# Mutational analysis of a nanobody designed against a transcriptional regulator

The target was a transcriptional regulator, or possibly one domain of it: MEFKDNIPIYFQIEQYLYRQIVMGKIKAGEKIPSVRKLALELTVNVNTVQRALQEMNAQGILYTKRGEGNFVTEDTELLTKTKQALINNELDEFVQNMKKLGVKEDSLVSVLENYLKQSEGQDE

The starting nanobody, numbered sequentially along its chain, was: EVQLVESGGGLVQPGRSLTLSCAASGFTLSNYPMGWYRQAPGKQRELVAAIWLARTNYADSVKGRFTISRDNAKNSIYLQMNSLRPEDTALYYCAAESWVSQSTYWGQGTQVTVSS

The two are predicted to dock like this:
């Protein structure tokens, strides 16, 4: 993982973990990797990982079991809201990029529908 | 087009308060990690406060004095700055981060000057 210089590294670790949770790579109630394992995998200081996890615990996305580590919340409403916000971020970026390519807003639905029909036919 | 427009800066005495505003157009602000950054003369730009979903983060130097907030209906974020000190003097920027494209959208900034 490459980090931007002008954003605190612990905040970027939070963004990374939120994405792993939303994508379902770490499910509700599952244990996240240990502080040490995350520090090795991300090539960052252990203290920076600890700070990121502390902030996520304070926000309720993670909870701690004594002697067992940190786990993804079982609050499905919070997880759903988090996933929706990431999806909406993707949609905003998509709309902006399509406009830059000269696609009118009123054509976006049909463009996407045609693309998806091609993809569904190939997978079935 | 994407735009971020800051306002509310000015000259204030130490110990006083200011509220900065950032209005977004061309995107839905609540879908992005948002933040306030500042740059003092001769220093690098630094994060002051960030907001994403129900989560906020603050630089250690402003914790307890500054509060970031969001108004989705106005597509805006705010920075309430209390107990201002001369070291808070800087050009303050609003920024939006995309997790997917790693694009950062910046405003042009608003000047805050804290002096006797």

All structures and effects on binding described here were computed, and none was measured in the laboratory.

1. The first round combined R55G in CDR2 with W99F in CDR3 and scored above the starting design, becoming the parent. Glycine gave up most of the arginine's contact with target Q59. F99 kept the tryptophan's packing against target Q15 and L86 but exchanged Y18 for N89, to which its backbone also hydrogen-bonded. Binder W52 and N57 gained packing on target L86 and E55, respectively. Neither mutation could be credited alone.

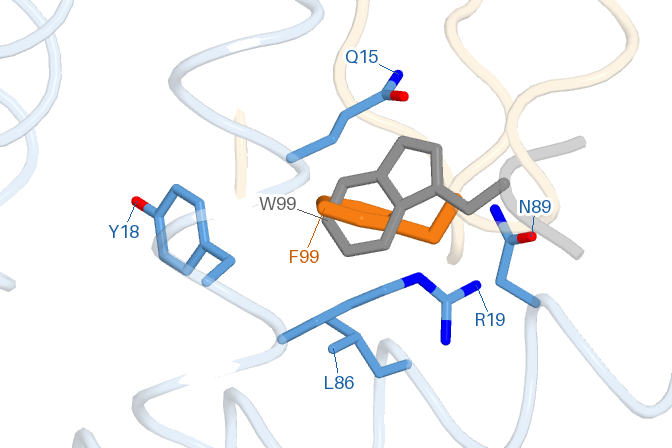
W99F, with the old side chain in gray, the new one in orange, and target Q15, Y18, R19, L86 and N89 in blue. These views use one predicted model apiece and draw its polar contacts as dashes; a bond that most other predictions lack is treated as absent in the text.

2. Q102L, in CDR3, was predicted to weaken binding and was not kept. The glutamine had only grazed target K4, whereas leucine packed against both K4 and Q15. Binder W52, however, lost its packing on target L86, so the local gain may have been outweighed by a cost elsewhere.

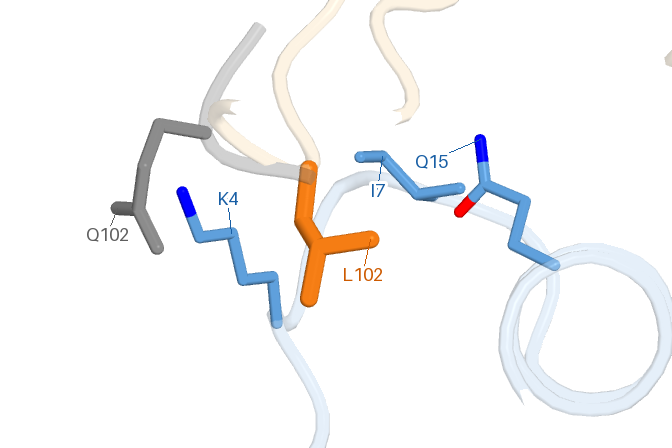
Q102L beside target K4, I7 and Q15.

3. W52R in CDR2 with E97R in CDR3 scored far below the parent. W52 had rested against target Y18, A85 and L86, while E97 had lain loosely near target I7 and F11. Neither arginine could be placed reliably. Trading an aromatic ring for a charge on a largely nonpolar patch was a plausible cause, although the mutations were not separated.

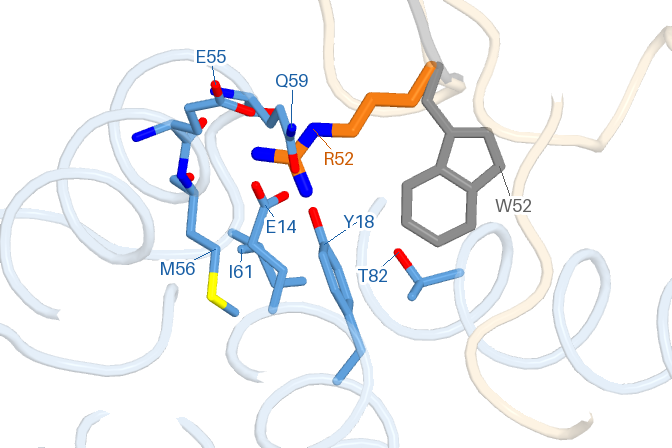
W52R, laid onto the parent's pose, among target residues including Y18, E55, Q59 and T82.

4. The CDR3 mutations E97D, S98D, F99H and V100L were together expected to reduce affinity greatly. In the parent, F99 had packed against target Q15, L86 and N89, and V100 against target E90 and E93; the variant's binding mode was uncertain. A more polar ring at 99 and an added carboxylate near target E93 could both have contributed.

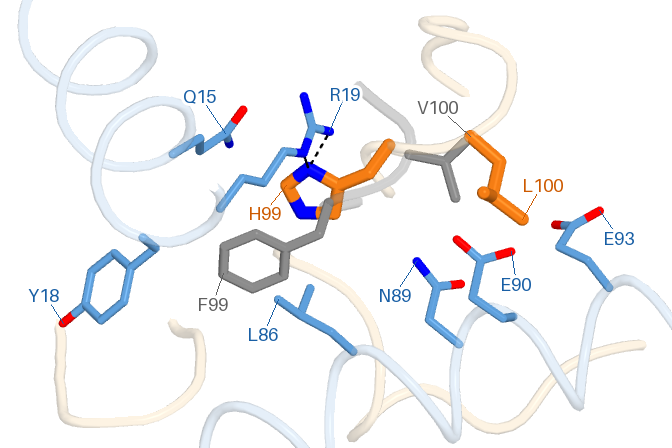
F99H and V100L with target Q15, L86, N89, E90 and E93.

5. Pairing the reversion G55R with Q102G was predicted to weaken binding. Binder G55 and Q102 had made only marginal contact with target Q59 and K4, respectively, and the variant could not be positioned with confidence. The contacts therefore offered little explanation, though glycine may have made CDR3 too flexible.

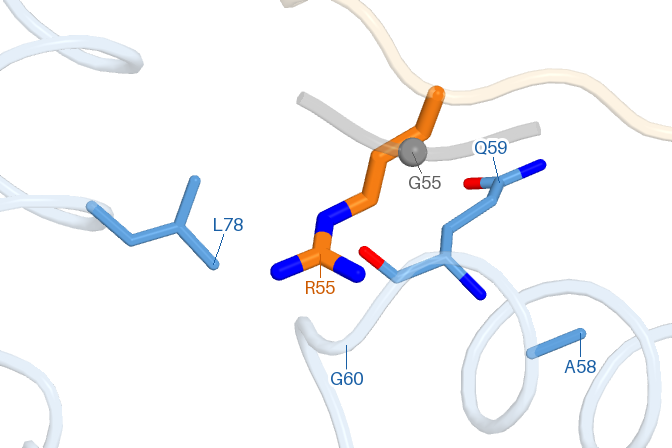
G55R near target A58, Q59, G60 and L78.

6. P33L in CDR1, with E97L, Q102L and T104I in CDR3, scored above the parent, and all four were carried forward. At positions that had contributed little, L33 and L97 now packed against target F11, I104 against I7, and L102 against K4, I7, F11, Q12 and Q15. Binder W52 gained a hydrogen bond to target Y18 and binder L53 reached target L78, although F99 lost its hold on target N89. Since Q102L alone had scored below its parent, the gain probably depended on the other mutations, which helped form a hydrophobic surface over target I7 and F11.

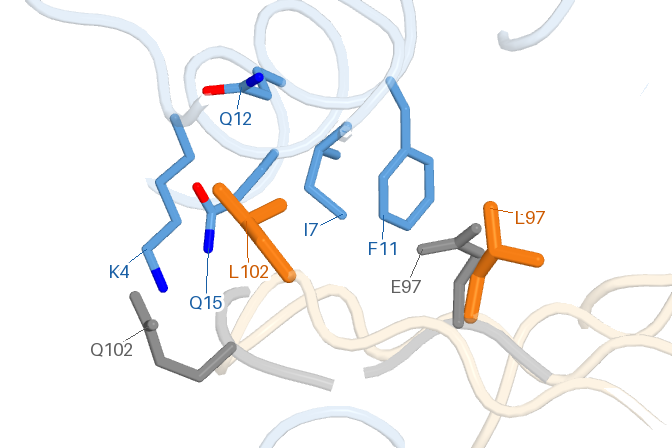
Q102L and E97L with target K4, I7, F11, Q12 and Q15, the old binder laid onto the new pose.

7. Y32D in CDR1 with S101T in CDR3 was expected to reduce affinity sharply. Y32 had lain against target N89 and D92, and S101 had hydrogen-bonded to target E93 and, through its backbone, K4. No dependable arrangement emerged for the variant. Aspartate may have been repelled by target D92 and E93, but a contribution from threonine could not be excluded.

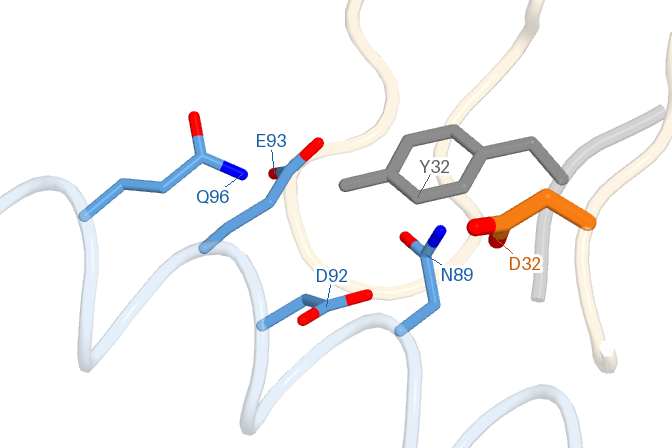
Y32D, superposed on the parent's pose, beside target N89, D92, E93 and Q96.

8. L53Y, in CDR2, scored far below the parent. Leucine had contacted target L78 and T82, whereas tyrosine met K81 and T82. Binder N31 and Y32 lost packing on target N89, and W52 its hydrogen bond to target Y18. New backbone bonds from F99 and V100 to target N89 did not compensate, suggesting that the ring fitted poorly and disturbed the wider interface.

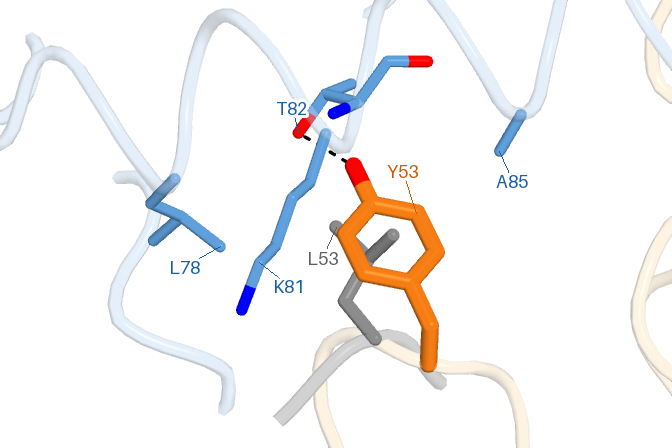
L53Y beside target L78, K81, T82 and A85.

9. L33S, T56S, L97I and I104T, spread over all three CDRs, were predicted to weaken binding. S33 and I97 still met target F11, and position 56 stayed peripheral, but T104 largely withdrew from target I7. Binder L53 also lost target L78, and F99 its backbone bond to target Q15. Thinner hydrophobic cover over I7 and F11 was a reasonable interpretation.

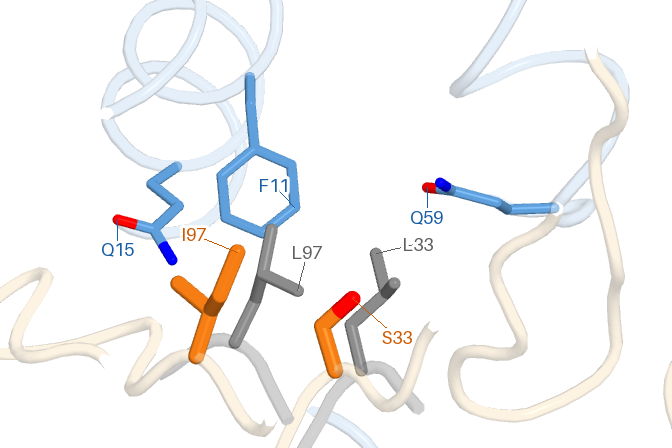
L97I and L33S with target F11, Q15 and Q59.

10. T56F, in CDR2, scored about level with the parent, which was retained. Both side chains merely brushed target A58, so the ring apparently found nothing to bury itself against. Elsewhere, binder Y32 gained a hydrogen bond to target Q96, while S101 lost one to target E93.

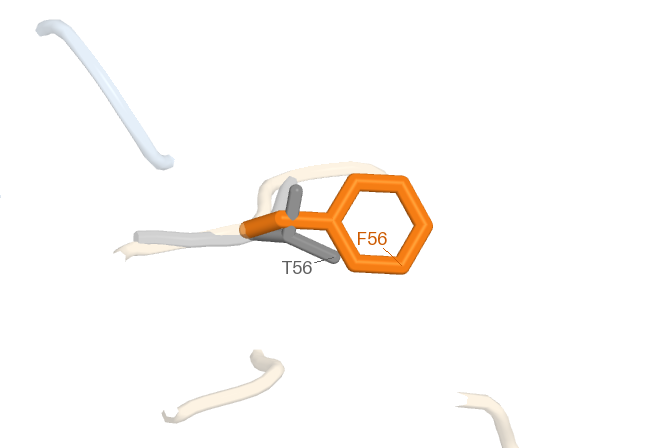
T56F, with no target residue close enough to be drawn.

11. L53H was expected to reduce affinity markedly. Histidine packed against and hydrogen-bonded to target T82 but lacked the leucine's contact with L78, and binder N31 lost its bond to target D92. Taken with L53Y, this suggested that the site preferred a branched aliphatic side chain to a ring bearing polar groups.

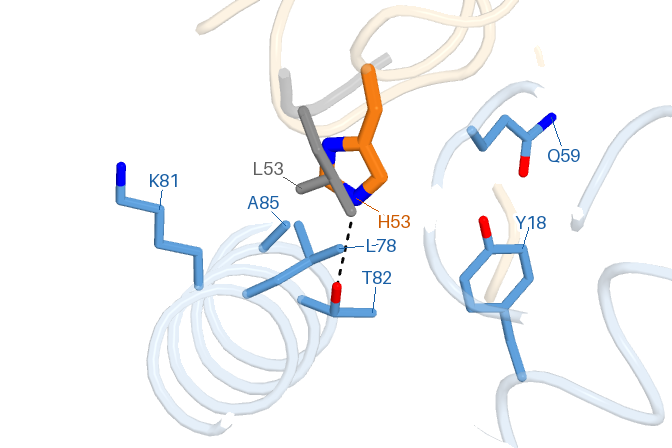
L53H among target residues including L78, K81, T82 and A85.

12. The combination of L33G, L97G, V100A and S101T scored below the parent. The glycines surrendered nearly all contact with target F11. A100 kept the valine's packing on target L86 and E90 but not N89, while T101 replaced the serine's hydrogen bonds with packing on target E90 and E93. Uncovering F11 was a likely cost, although no mutation was isolated here.

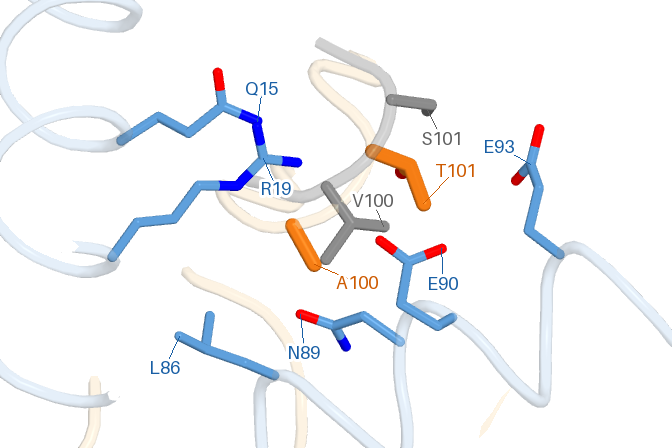
V100A and S101T with target Q15, R19, L86, N89, E90 and E93.

13. V100A alone was predicted to strengthen binding and gave the new parent. Valine had packed against target L86, N89 and E90, with backbone hydrogen bonds to Q15 and R19. Alanine kept the N89 and E90 packing, and both its backbone and that of F99 now bonded to N89, although binder L102 lost target I7. The smaller side chain may have let the loop settle against the helix carrying N89. The result also implicated the accompanying mutations in the previous round's decline.

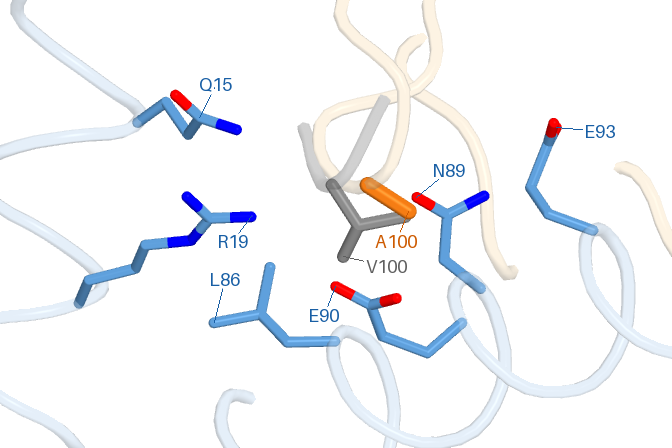
V100A among target Q15, R19, L86, N89, E90 and E93.

14. N31Y, Y32L and L33F in CDR1, with W52Y in CDR2, scored far below the parent. Position 31 lost its hydrogen bond to target D92, and position 32 moved from target N89, D92 and E93 to Y18, T82 and L86. F33 found no stable partner, while Y52 lay against target A58 and Q59 without the tryptophan's contacts to Y18, A85 and L86. The binder appeared to have shifted as a whole, obscuring individual effects.

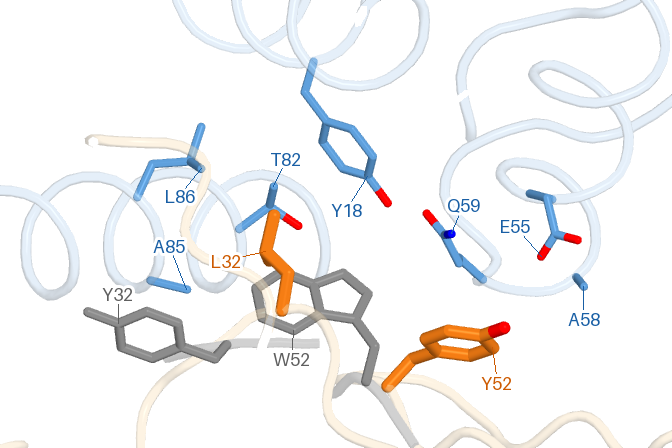
Y32L and W52Y with target Y18, A58, Q59, T82 and L86, the old binder laid onto the new pose.

15. S98R, in CDR3, was predicted to weaken binding substantially. Serine had hydrogen-bonded to target N89 and E93, whereas arginine formed a salt bridge with E93 and let go of N89. Binder Y32 also lost its bond to target E93, and N31 its packing on target N89. Despite its complementary charge, the long side chain probably disrupted a closely fitted polar network.

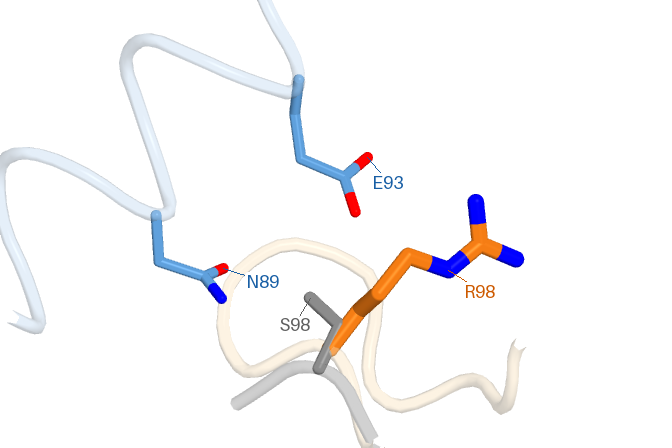
S98R beside target N89 and E93.

16. A100T with L102E was expected to reduce affinity. T100 hydrogen-bonded to target N89 and E90. E102 formed a salt bridge with target K4 and packed on I7, but left the F11, Q12 and Q15 surface that leucine had covered. Binder N57 and S98 lost bonds to target E55 and E93, respectively. The new polar contacts seemingly did not repay these losses.

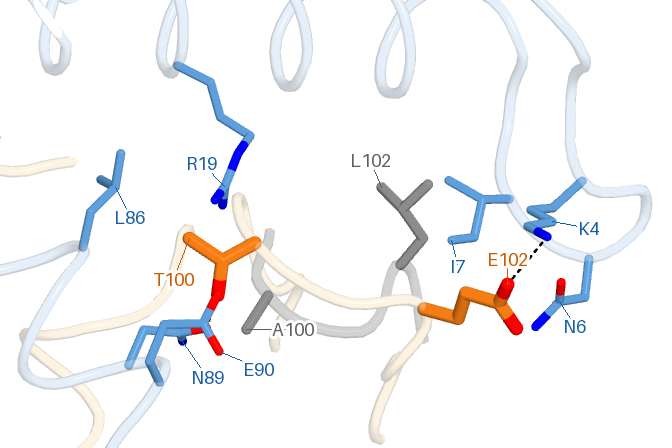
A100T and L102E with target K4, I7, L86, N89 and E90.

17. G55R with A100S scored far below the parent. Arginine packed on target Q59 and bonded to its backbone, where glycine had scarcely reached. Serine kept the backbone bond to target N89 and exchanged packing on that residue for a side-chain hydrogen bond. These contacts did not explain the decline, although removing water from the new polar groups might have been costly.

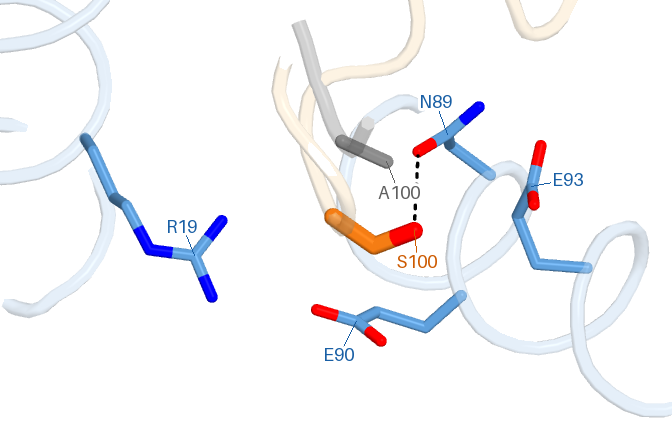
A100S near target R19, N89, E90 and E93.

18. A100Y with L102Y was predicted to weaken binding severely. Y100 packed on target E90 and E93 instead of N89 and E90, while Y102 kept target Q15 but traded F11 and Q12 for K4. Binder F99 lost its packing on target F11 and E14 and its backbone bond to Q15, suggesting that the added bulk had displaced CDR3.

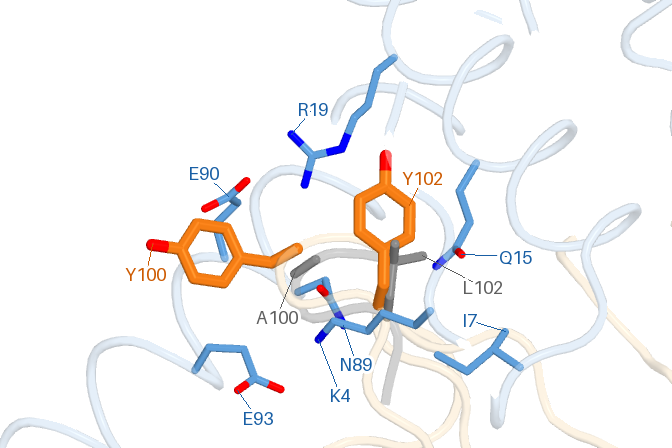
A100Y and L102Y with target K4, Q15, N89, E90 and E93.

19. N31M, in CDR1, scored below the parent. Methionine packed on target N88 and D92 and made a backbone bond to N89, but could not reproduce the asparagine's hydrogen bond to D92. Binder Y32 and W52 also lost bonds to target E93 and Y18, respectively. The short amide may have helped hold the neighbouring contacts in register.

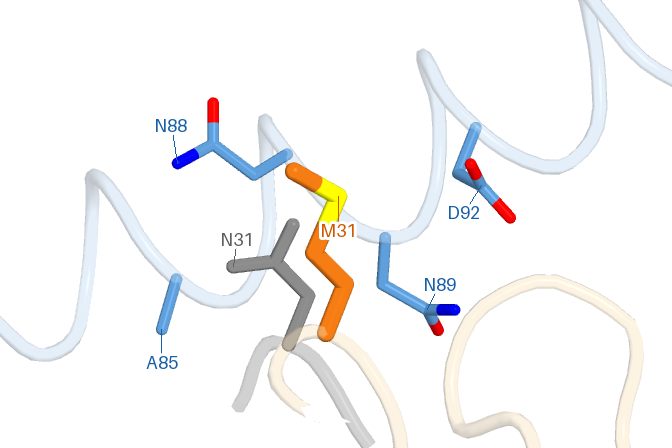
N31M beside target A85, N88, N89 and D92.

The best design overall came from round 13. It carried P33L, R55G, E97L, W99F, V100A, Q102L and T104I, scored far above the starting nanobody, and had a confidently predicted interface.

Its sequence was: EVQLVESGGGLVQPGRSLTLSCAASGFTLSNYLMGWYRQAPGKQRELVAAIWLAGTNYADSVKGRFTISRDNAKNSIYLQMNSLRPEDTALYYCAALSFASLSIYWGQGTQVTVSS

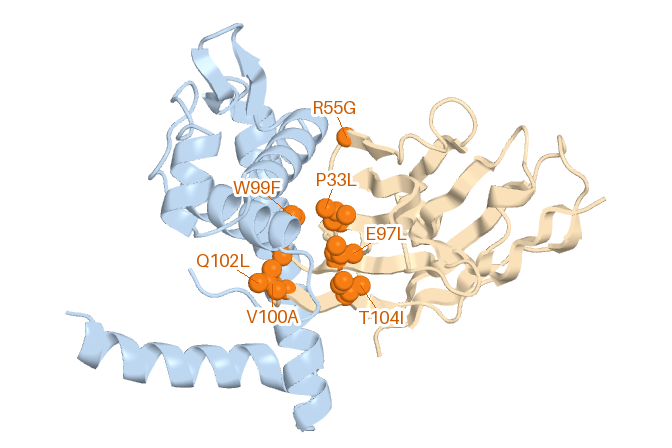
The final complex, with the target in pale blue, the binder in pale orange, and side chains that differ from the start as orange spheres.

Overall, the predictions favored a binder that combined hydrophobic cover with a compact polar network. The cover came from aliphatic side chains at binder positions 97, 102 and 104, over target I7 and F11, and from F99, which spanned target F11, E14, Q15, Y18 and L86. These residues, like L33 and G55, were favored as parts of combinations. In CDR2, W52 supplied a ring that packed on target Q59, A85 and L86 while bonding to Y18, N57 bonded to target E55, and leucine was preferred at 53, beside target T82.

Along the target helix bearing N89, E90, D92 and E93, the predictions favored short hydrogen-bonding side chains at binder positions 31 and 98 and a small alanine at 100, each supported by a single mutation. Binder Y32, S101 and Y105 completed the network around target E93. Single mutations argued against tyrosine or histidine at 53, arginine at 98 and methionine at 31. Combinations argued, less specifically, against charges at 32, 52, 55, 97 or 102, glycines at 33 and 97, and bulky or polar residues at 100. Added bulk at the peripheral position 56 brought nothing, and new salt bridges did not enhance predicted affinity where they displaced existing contacts.